# Mutating a minibinder against a bacterial NifU family protein

Target, a bacterial NifU family protein: MEPEISVDTLPTPNPDALMFKVGEPFVARGTFEFTSPESAADSALPRRLFSLAGVRQVLVTSRFVTVNKVSETSWPELVPSIKALIREHLASGEPAVSLVESVESLDTSSPLAAQISRLIDEEIRPAVAQDGGDVQFVGLTPESVVQIRLIGSCSSCPSSTATLAFGIERMITEEFPDVSGVIQV

Starting binder, 67 residues: DDILELILEFLEFINMVLEVIERARRQGIDFGRGSHRARSFRTLLRILYRWFLRKLRRLLRRIRRRR

Predicted complex (target, then binder):
Amino acid sequence: MEPEISVDTLPTPNPDALMFKVGEPFVARGTFEFTSPESAADSALPRRLFSLAGVRQVLVTSRFVTVNKVSETSWPELVPSIKALIREHLASGEPAVSLVESVESLDTSSPLAAQISRLIDEEIRPAVAQDGGDVQFVGLTPESVVQIRLIGSCSSCPSSTATLAFGIERMITEEFPDVSGVIQV
Amino acid sequence: DDILELILEFLEFINMVLEVIERARRQGIDFGRGSHRARSFRTLLRILYRWFLRKLRRLLRRIRRRR
């Protein structure tokens, strides 16, 4: 018997967003948000999803992918195509998200990286520790994206860690305008 | 003058919280997952509140130096 990969569609309170789940992880860990086709160009799964008209945003986690659509496009038009692209991605064996800069180019020692690390240690780590977790500064990419790792009891639910990562991103970009974003890896 | 600066910093804190909530809502996050959602929101508020206190302390030091 040839197994068909089941792609489950889960509703959300946002009528323009649906979650898609499969029986295997999309990424080993982390939360990755793509808000444009350009930001997704190097990452196989969101790139495929942005090829569909009406896809506005894609969020990739270990347990699900969320697709956000423009209001004008309908889900019956998109859902079968999204499921087909997810199945194609899984069959390809490619990584869903490319972490191209994670190996060679992470900046951990520059003055900006030191300032970011200090903010994390002073303001973020104590707050996360109160709920039994931790956050690590991993590094700063050449594109000025901050990489962090969430650890512990707060890290077990991708939806919950995504919200926290959005908040951390908002704080860091407000404090350091040269930072273009924050991703959880 | 000094009171206005305090009000503006507090309004910025509120705006930051609201912007994060709206971004999460746009992505469909915050759906029916009970304790994990509440815990994450509590942690988020703690993080932003600590950042706000840091800015408030800097503002108060500037005010004291003007005197």
């Amino acid at each position: 018997m040839e197994p068909e990969i089941s792609v489950d569609t889960l509703p959300t309170p946002n009528p323009d967003a649906l979650m898609f789940k499969v029986g295997e992880p999309f990424v080993a860990r982390g939360t990755f948000e793509f808000t444009s086709p350009e930001s997704a160009a190097d990452s196989a799964l969101p790139r495929r999803l942005f090829s569909l008209a009406g896809v506005r945003q894609v969020l990739v986690t270990s347990r699900f992918v969320t697709v956000n659509k423009v209001s004008e496009t309908s889900w019956p038009e998109l859902v079968p195509s999204i499921k087909a692209l997810i199945r194609e991605h899984l069959a390809s064996g490619e990584p869903a998200v490319s972490l191209v800069e994670s190996v060679e180019s992470l900046d951990t020692s520059s003055p900006l990286a030191a300032q970011i690390s200090r903010l994390i240690d002073e303001e973020i780590r104590p707050a996360v520790a109160q709920d039994g977790g931790d956050v690590q500064f991993v590094g700063l990419t050449p594109e000025s994206v901050v990489q962090i790792r969430l650890i512990g009891s707060c890290s077990s639910c991708p939806s919950s860690t995504a919200t926290l990562a959005f908040g951390i991103e908002r704080m860091i970009t407000e404090e350091f305008p040269d930072v273009s974003g924050v991703i959880q890896v | 003058d000094d009171i206005l600066e305090l009000i503006l910093e507090f309004l910025e804190f509120i705006n930051m919280v609201l912007e994060v909530i709206e971004r999460a809502r746009r992505q469909g996050i915050d759906f029916g997952r009970g304790s994990h959602r509440a815990r994450s929101f509590r942690t988020l508020l703690r993080i932003l509140y600590r950042w706000f206190l840091r800015k408030l302390r800097r503002l108060l030091r500037r005010i004291r130096r003007r005197r």

The site is mostly helical. One target stretch, Leu119 to Asp131, is rich in acidic residues. Another, Ser159 to Glu175, offers nonpolar surface around Phe166 and Met171, with Cys157 in a nearby loop. The binder meets them with two helices.

All structures and binding outcomes here are computed, not measured. Each trial is compared with the reference, the best design so far.

## 1. Glu12Ala

Compared with the reference, the binder carrying Glu12Ala shows a predicted loss of affinity. Binder Glu12 sits near the like-charged target Glu174, while alanine makes no steady contact. Relieving that repulsion might seem helpful, but binder Ile47 also loses its packing against target Leu164, and the cause is unclear.

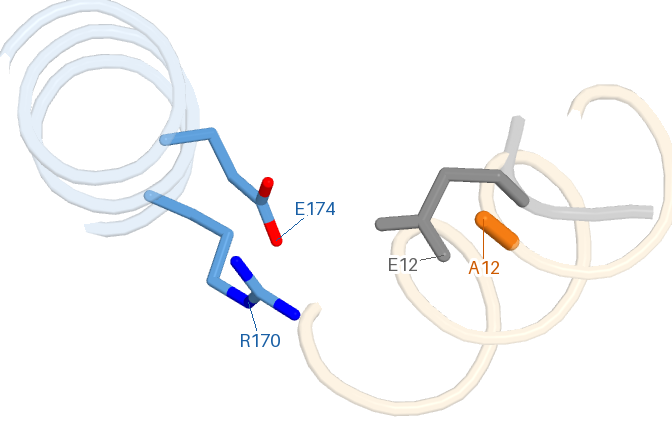
Glu12Ala beside target Arg170 and Glu174, with the old side chain gray, the new one orange and target residues blue. The close-ups each come from a single predicted structure, whose polar contacts are dashed; the text follows the consensus of the predictions, so the two can differ.

## 2. Phe31Arg + Arg46Gln

This variant is predicted to bind much more weakly than the reference, and it has no reliable docked position. Binder loop residue Phe31 has no steady target contact, but Arg46 lies against target Ala127 and Gln130 and forms a salt bridge with Asp131. Glutamine cannot supply that charge, though either mutation could be responsible.

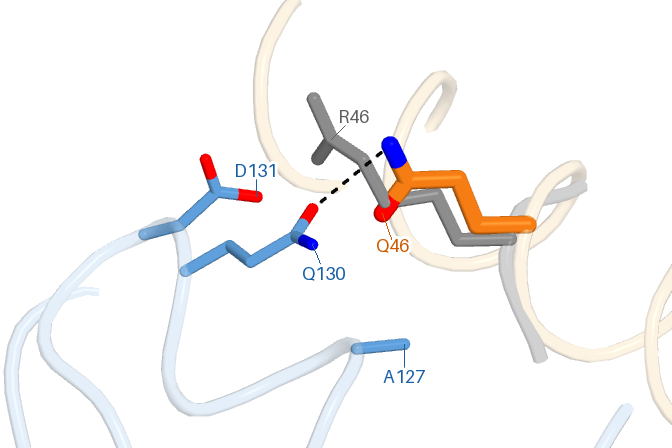
Arg46Gln with target Ala127, Gln130 and Asp131.

## 3. Ala24Met

With Ala24Met, modelled binding deteriorates sharply. Ala24, in the binder's first helix, fits against target Thr163 and Phe166. The variant cannot be placed with confidence, which suggests too little room for a long side chain.

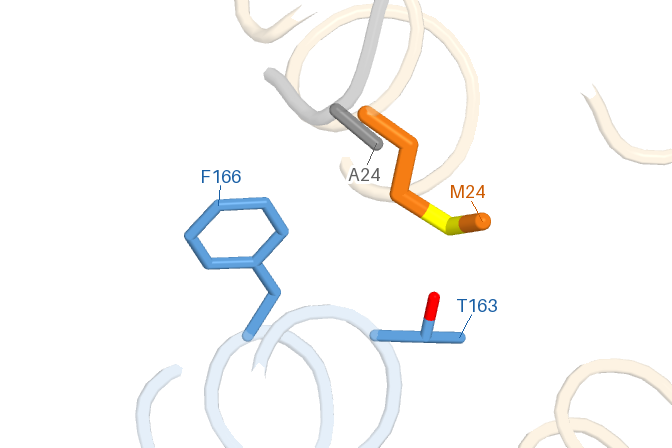
Ala24Met with target Thr163 and Phe166.

## 4. His36Gln

Given His36Gln, predicted binding drops steeply. His36, in the binder's second helix, rests on target Cys157. Flexible glutamine may be a poor substitute for the flat ring, but the variant's placement is too uncertain to tell.

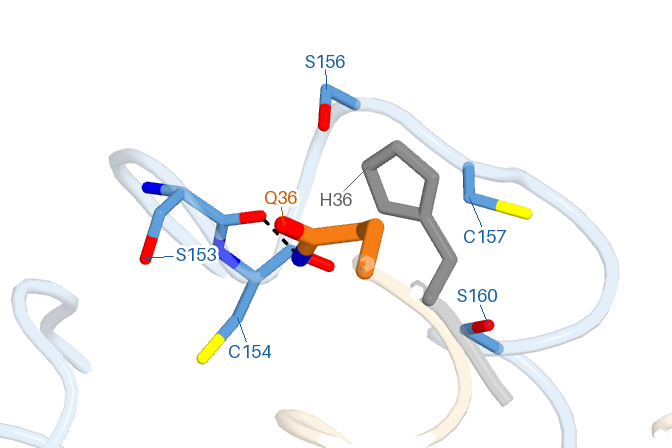
His36Gln with target Cys154, Cys157 and Ser160.

## 5. Met16Ile + Arg39Ile

With both mutations made, recognition of the target is expected to deteriorate. The isoleucines keep the old contacts, binder position 16 with target Arg170 and position 39 with target Asp131. Nearby, binder Val20 loses target Arg170, and Leu44 replaces Ile47 against target Leu164. Removing a positive charge beside an aspartate may cost something, but the mutations are not separated.

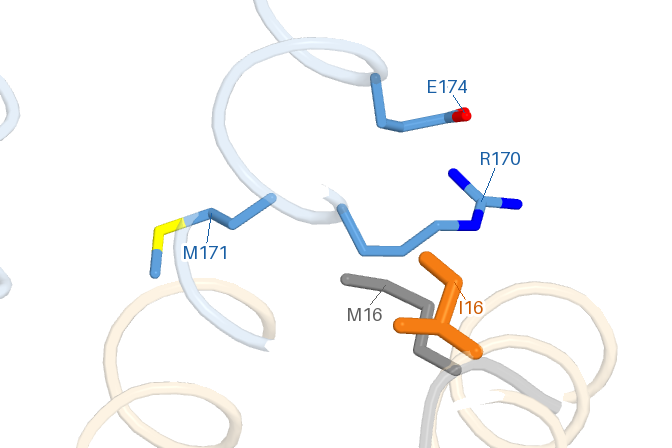
Met16Ile with target Arg170, Met171 and Glu174.

## 6. Arg23Phe + Ile29Val

Relative to the reference, this pair shows a computed loss of affinity. Binder Arg23 forms salt bridges with target Glu33 and Glu169 and touches Phe166. Phenylalanine trades the bridges for packing across target Ala162, Thr163 and Phe166. In the binder loop, Ile29 contacts target Ser159 and Phe166, whereas the shorter valine only grazes Thr163. The binder shifts, and its Val20 and Ala24 lose contacts too.

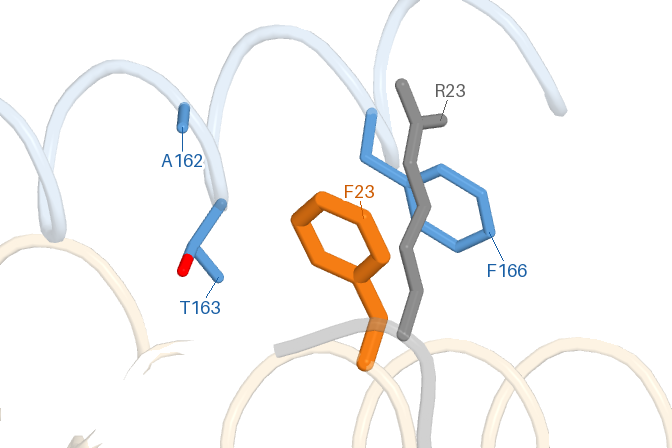
Arg23Phe with target Ala162, Thr163 and Phe166, the old binder superimposed on the new pose.

## 7. Lys55Arg

The Lys55Arg variant is predicted to be a stronger binder than the reference. Lys55, in the binder's second helix, has no steady target contact, while arginine just reaches target Glu174. Its broad charged group may suit this acidic patch, although such light contact explains little, and binder Gln27 and Ile47 lose some packing. Arg55 is carried forward in the new reference.

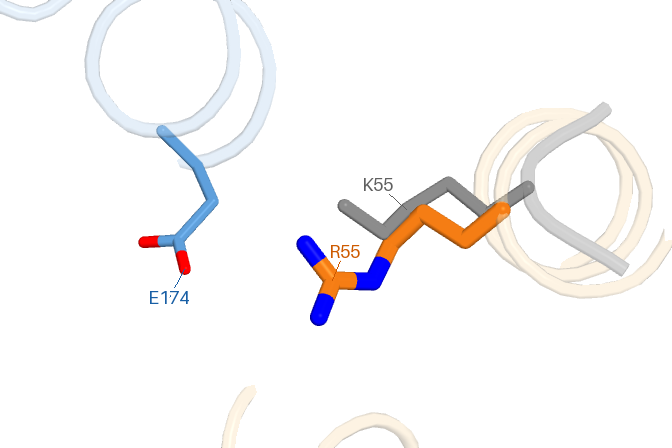
Lys55Arg with target Glu174.

## 8. Val20Pro + Ile47Glu + Arg58Lys

With these mutations, modelled binding falls far below the reference, and no dependable pose emerges. Binder Val20 lies against target Phe166, Gly167 and Arg170, Ile47 against target Ile124 and Met171, and Arg58 pairs with target Glu175. Proline can disrupt the first helix, and glutamate puts a charge on a nonpolar patch. Both look riskier than lysine, which keeps its charge, but none is tested alone.

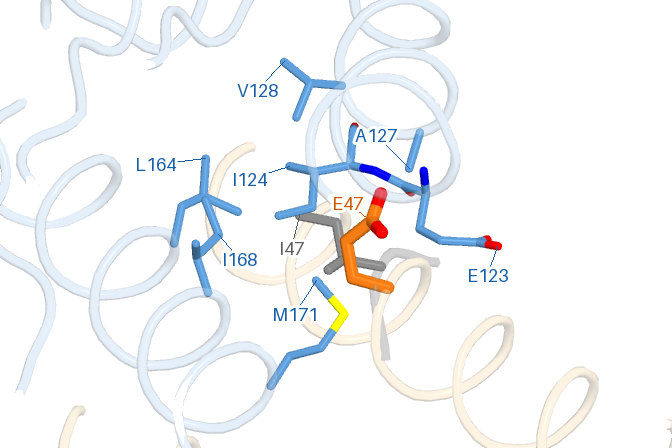
Ile47Glu with target Ile124, Leu164 and Met171, the variant superimposed on the earlier pose.

## 9. Arg23Phe

Given Arg23Phe alone, predicted binding drops. The ring again covers target Ala162, Thr163 and Phe166 at the expense of the salt bridges to Glu33 and Glu169. Binder Ala24 loses target Phe166, and Arg25 loses its backbone hydrogen bond to target Asn14. In this background, the added packing apparently does not repay those losses.

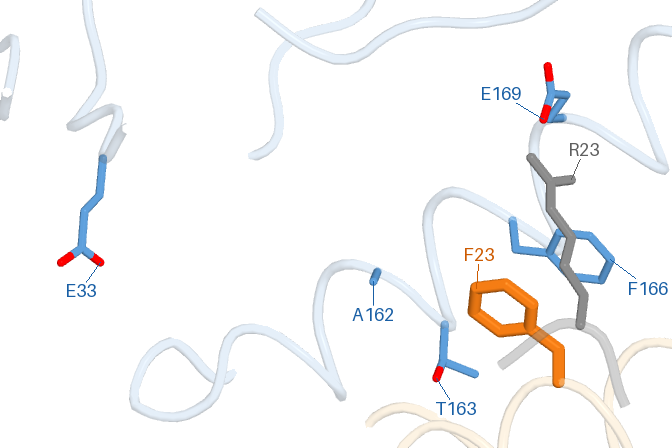
Arg23Phe with target Glu33, Ala162, Thr163, Phe166 and Glu169.

## 10. Arg26Gln + Ile29Val

With this pair, recognition is expected to deteriorate greatly, and the binder's placement becomes uncertain. Binder Arg26 makes backbone hydrogen bonds with target Asn14 and Asn68, and Ile29 leans on target Ser159. Both mutations shorten side chains where the first helix runs into the loop, possibly loosening that end of the interface.

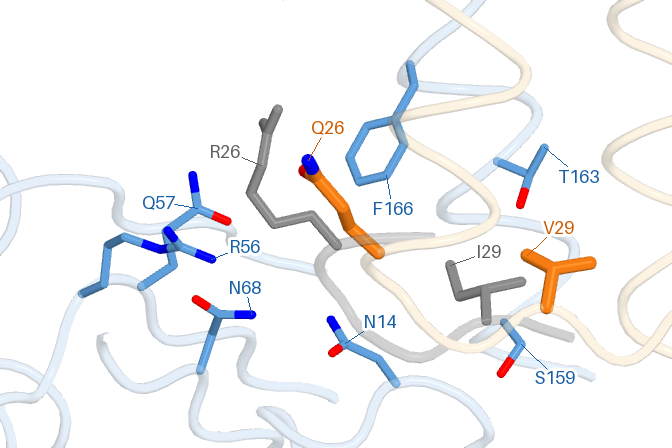
Arg26Gln + Ile29Val with target Asn14, Asn68 and Ser159, the variant superimposed on the earlier pose.

## 11. Arg23Phe + His36Phe

Against the reference, this binder shows a large predicted loss of affinity. Binder Phe23 makes the same trade of salt bridges for packing. Position 36 only brushes target Ser160, whether histidine or phenylalanine. The loss exceeds that of Arg23Phe alone, implicating His36Phe, though the contacts do not show why.

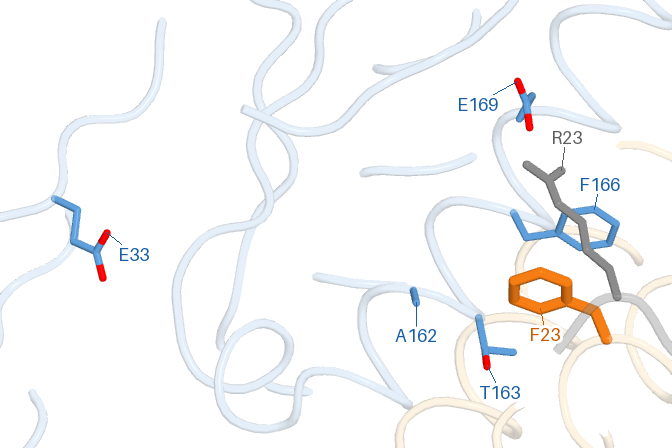
Arg23Phe with target Glu33, Phe166 and Glu169.

## 12. Arg23Phe + Ile47Met

This variant is modelled as a far weaker binder than the reference. Binder Phe23 sits as before. Met47 keeps isoleucine's contacts with target Ile124 and Met171 and adds Ala127. Yet the result falls below Arg23Phe alone, so extra contact need not mean a better fit.

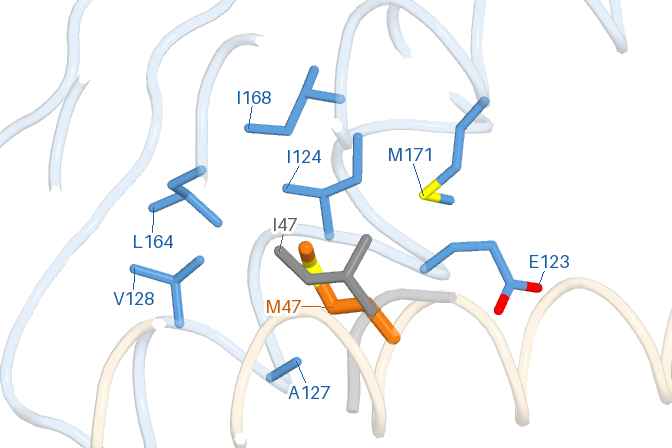
Ile47Met with target Ile124, Ala127 and Met171.

## 13. Arg39Gln

With Arg39Gln, computed binding deteriorates heavily. Glutamine stays against target Asp131, as binder Arg39 does, and adds a hydrogen bond to its backbone, while binder Gln27 loses target Leu59. Both substitutions tried at position 39 remove a positive charge and occur in poorer designs, hinting that the charge matters even without a salt bridge.

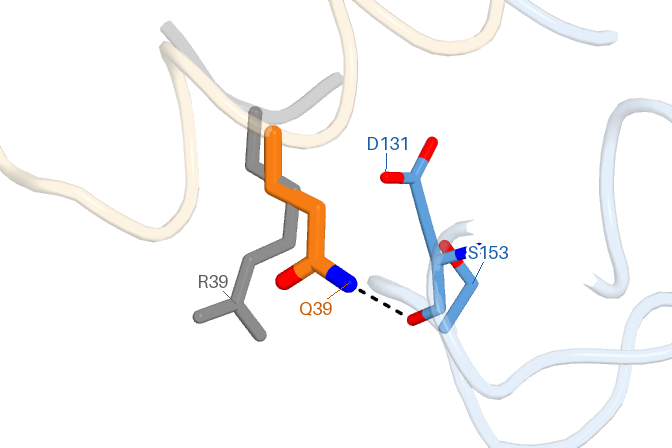
Arg39Gln with target Asp131 and Ser153.

## 14. Val20Leu + Arg54Glu

Given this pair, predicted binding plunges, leaving no trustworthy pose. Binder Arg54 rests on target Leu119 and forms salt bridges with Glu122, Glu123 and Glu175, all of which should repel a glutamate. Leucine may also crowd binder Val20's place against target Phe166, Gly167 and Arg170, so the charge reversal is only a likely cause.

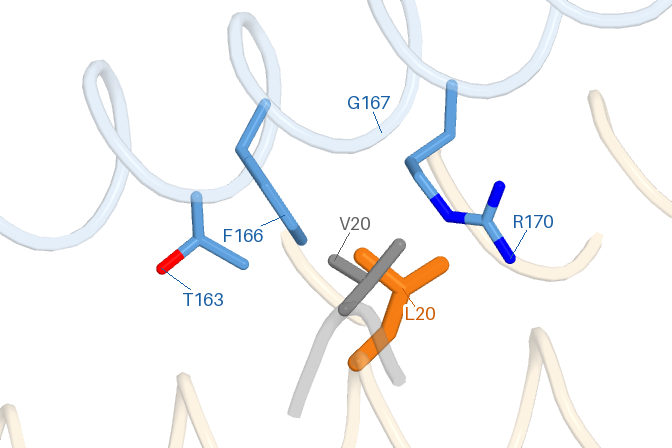
Val20Leu with target Thr163, Phe166, Gly167 and Arg170.

## 15. Arg23Phe + Arg37Glu + Ile47Met

With all three made, recognition of the target is expected to improve. Binder Phe23 and Met47 pack as in trial 12. Binder Arg37 has no steady contact, but Glu37 lies against target Cys157. The binder shifts, and its Gln27 gains packing on target Ser159 and Ala162, plus a backbone hydrogen bond with Ser159.

Arg37Glu is the only difference from trial 12, so it accounts for the turnaround in this background, perhaps by favoring the shifted pose. It is not tested alone. All three mutations enter the reference.

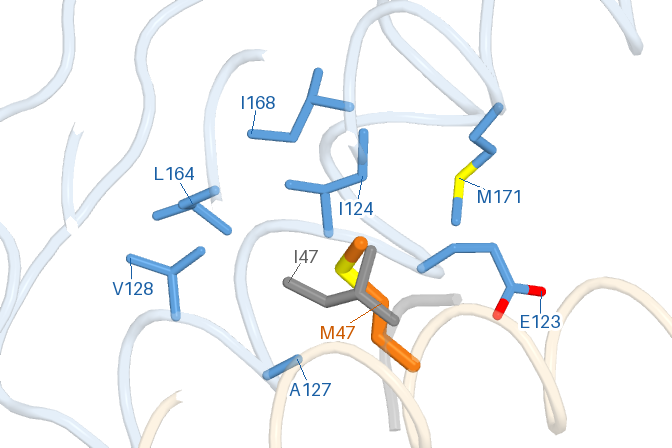
Ile47Met with target Ile124, Ala127, Leu164 and Met171.

## 16. Ser40Met

Compared with the reference, Ser40Met brings a large predicted loss of affinity. Binder Ser40 hydrogen-bonds to target Asp131, whereas methionine lies against target Ser160 and Thr163. Binder Gln27 loses its recently gained packing, and Phe41 loses target Thr163. The bulkier side chain probably displaces its neighbors while giving up a polar contact.

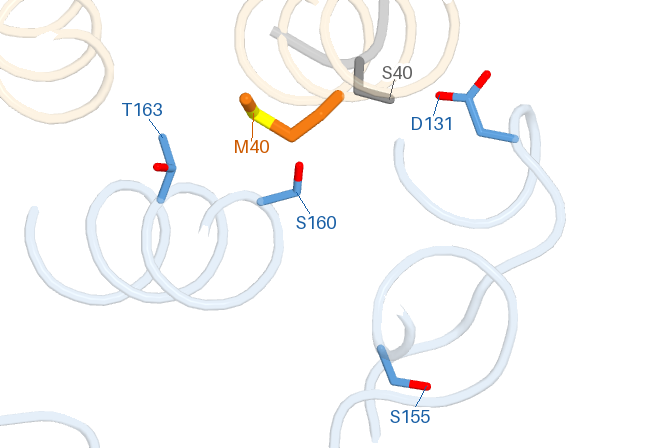
Ser40Met with target Asp131, Ser160 and Thr163.

## 17. Glu12Pro + Phe23Asp + Gln27Thr

This variant is predicted to bind far more weakly than the reference and finds no convincing pose. Proline at binder position 12, near target Glu174, may distort the first helix. Aspartate replaces the ring covering target Ala162, Thr163 and Phe166 with a charge, and threonine shortens the side chain lying on Ser159. Their separate costs are unknown.

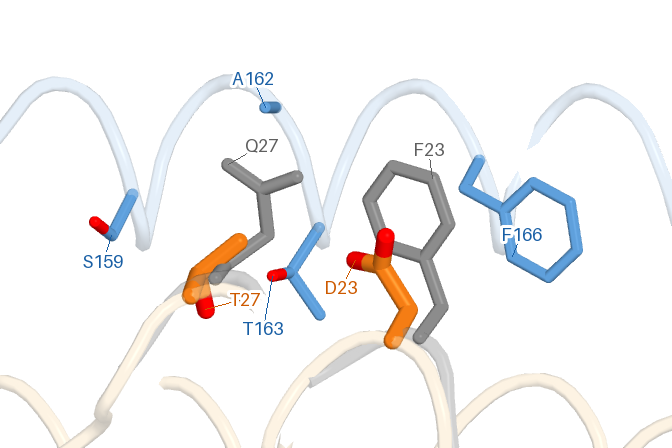
Phe23Asp + Gln27Thr with target Ser159, Ala162, Thr163 and Phe166, the variant superimposed on the earlier pose.

## 18. Glu19Asp + Thr43Asn

With this pair, modelled binding improves over the reference. Binder Asp19 keeps glutamate's salt bridge to target Arg170 and adds packing against Arg170 and Phe166. Binder Thr43 rests on target Ala127, Gln130 and Asp131, while asparagine exchanges that packing for a hydrogen bond to Asp131. Either compact polar side chain could supply the gain, and both are kept.

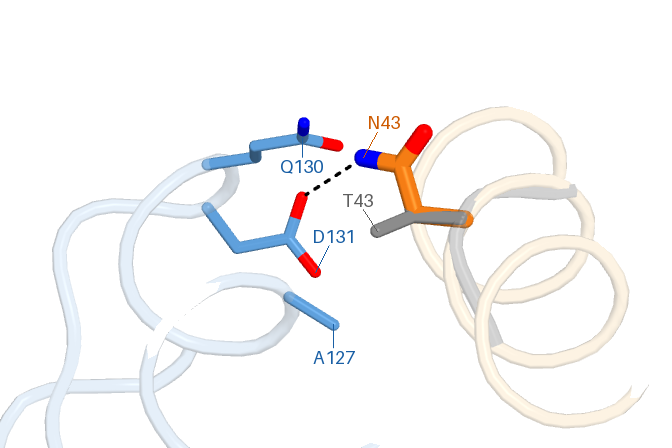
Thr43Asn with target Ala127, Gln130 and Asp131.

## The final design

The best design comes from trial 18 and carries Glu19Asp + Arg23Phe + Arg37Glu + Thr43Asn + Ile47Met + Lys55Arg. It is predicted to bind far better than the starting design, with a confidently modelled interface.

Final binder: DDILELILEFLEFINMVLDVIEFARRQGIDFGRGSHEARSFRNLLRMLYRWFLRRLRRLLRRIRRRR

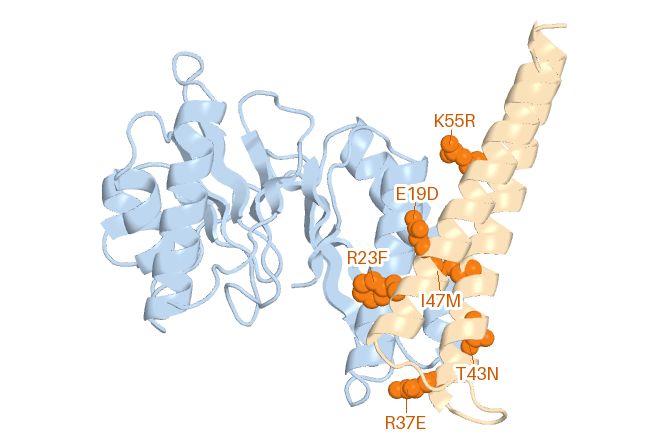
The whole final complex, with the target pale blue, the binder pale orange and side chains that differ from the start as orange spheres.

## What this target wants from a binder

The predictions favor a nonpolar center. Binder Val20 and Phe23 cover target Phe166, Phe41 and Leu44 meet target Thr163, and Met47, Leu48 and Trp51 gather around target Met171. Phe23 and Met47 appear in an improved design only alongside Glu37, although Glu37 has no steady contact in the final model.

Around that center, the models favor matched charges and compact polar groups. Binder Arg54 pairs with target Glu122 and Glu123, and Arg55 and Arg58 with target Glu175. Binder Asp19 meets target Arg170, while Asn43 and Gln27 hydrogen-bond with target Asp131 and Ser159, respectively.

The clearest things to avoid, by these predictions, are methionine's bulk at binder positions 24 and 40, replacing His36, and neutralizing Arg39 or Glu12. Helix prolines and acidic residues at binder positions 23, 47 or 54 also look unfavorable, though they are tested only in combinations.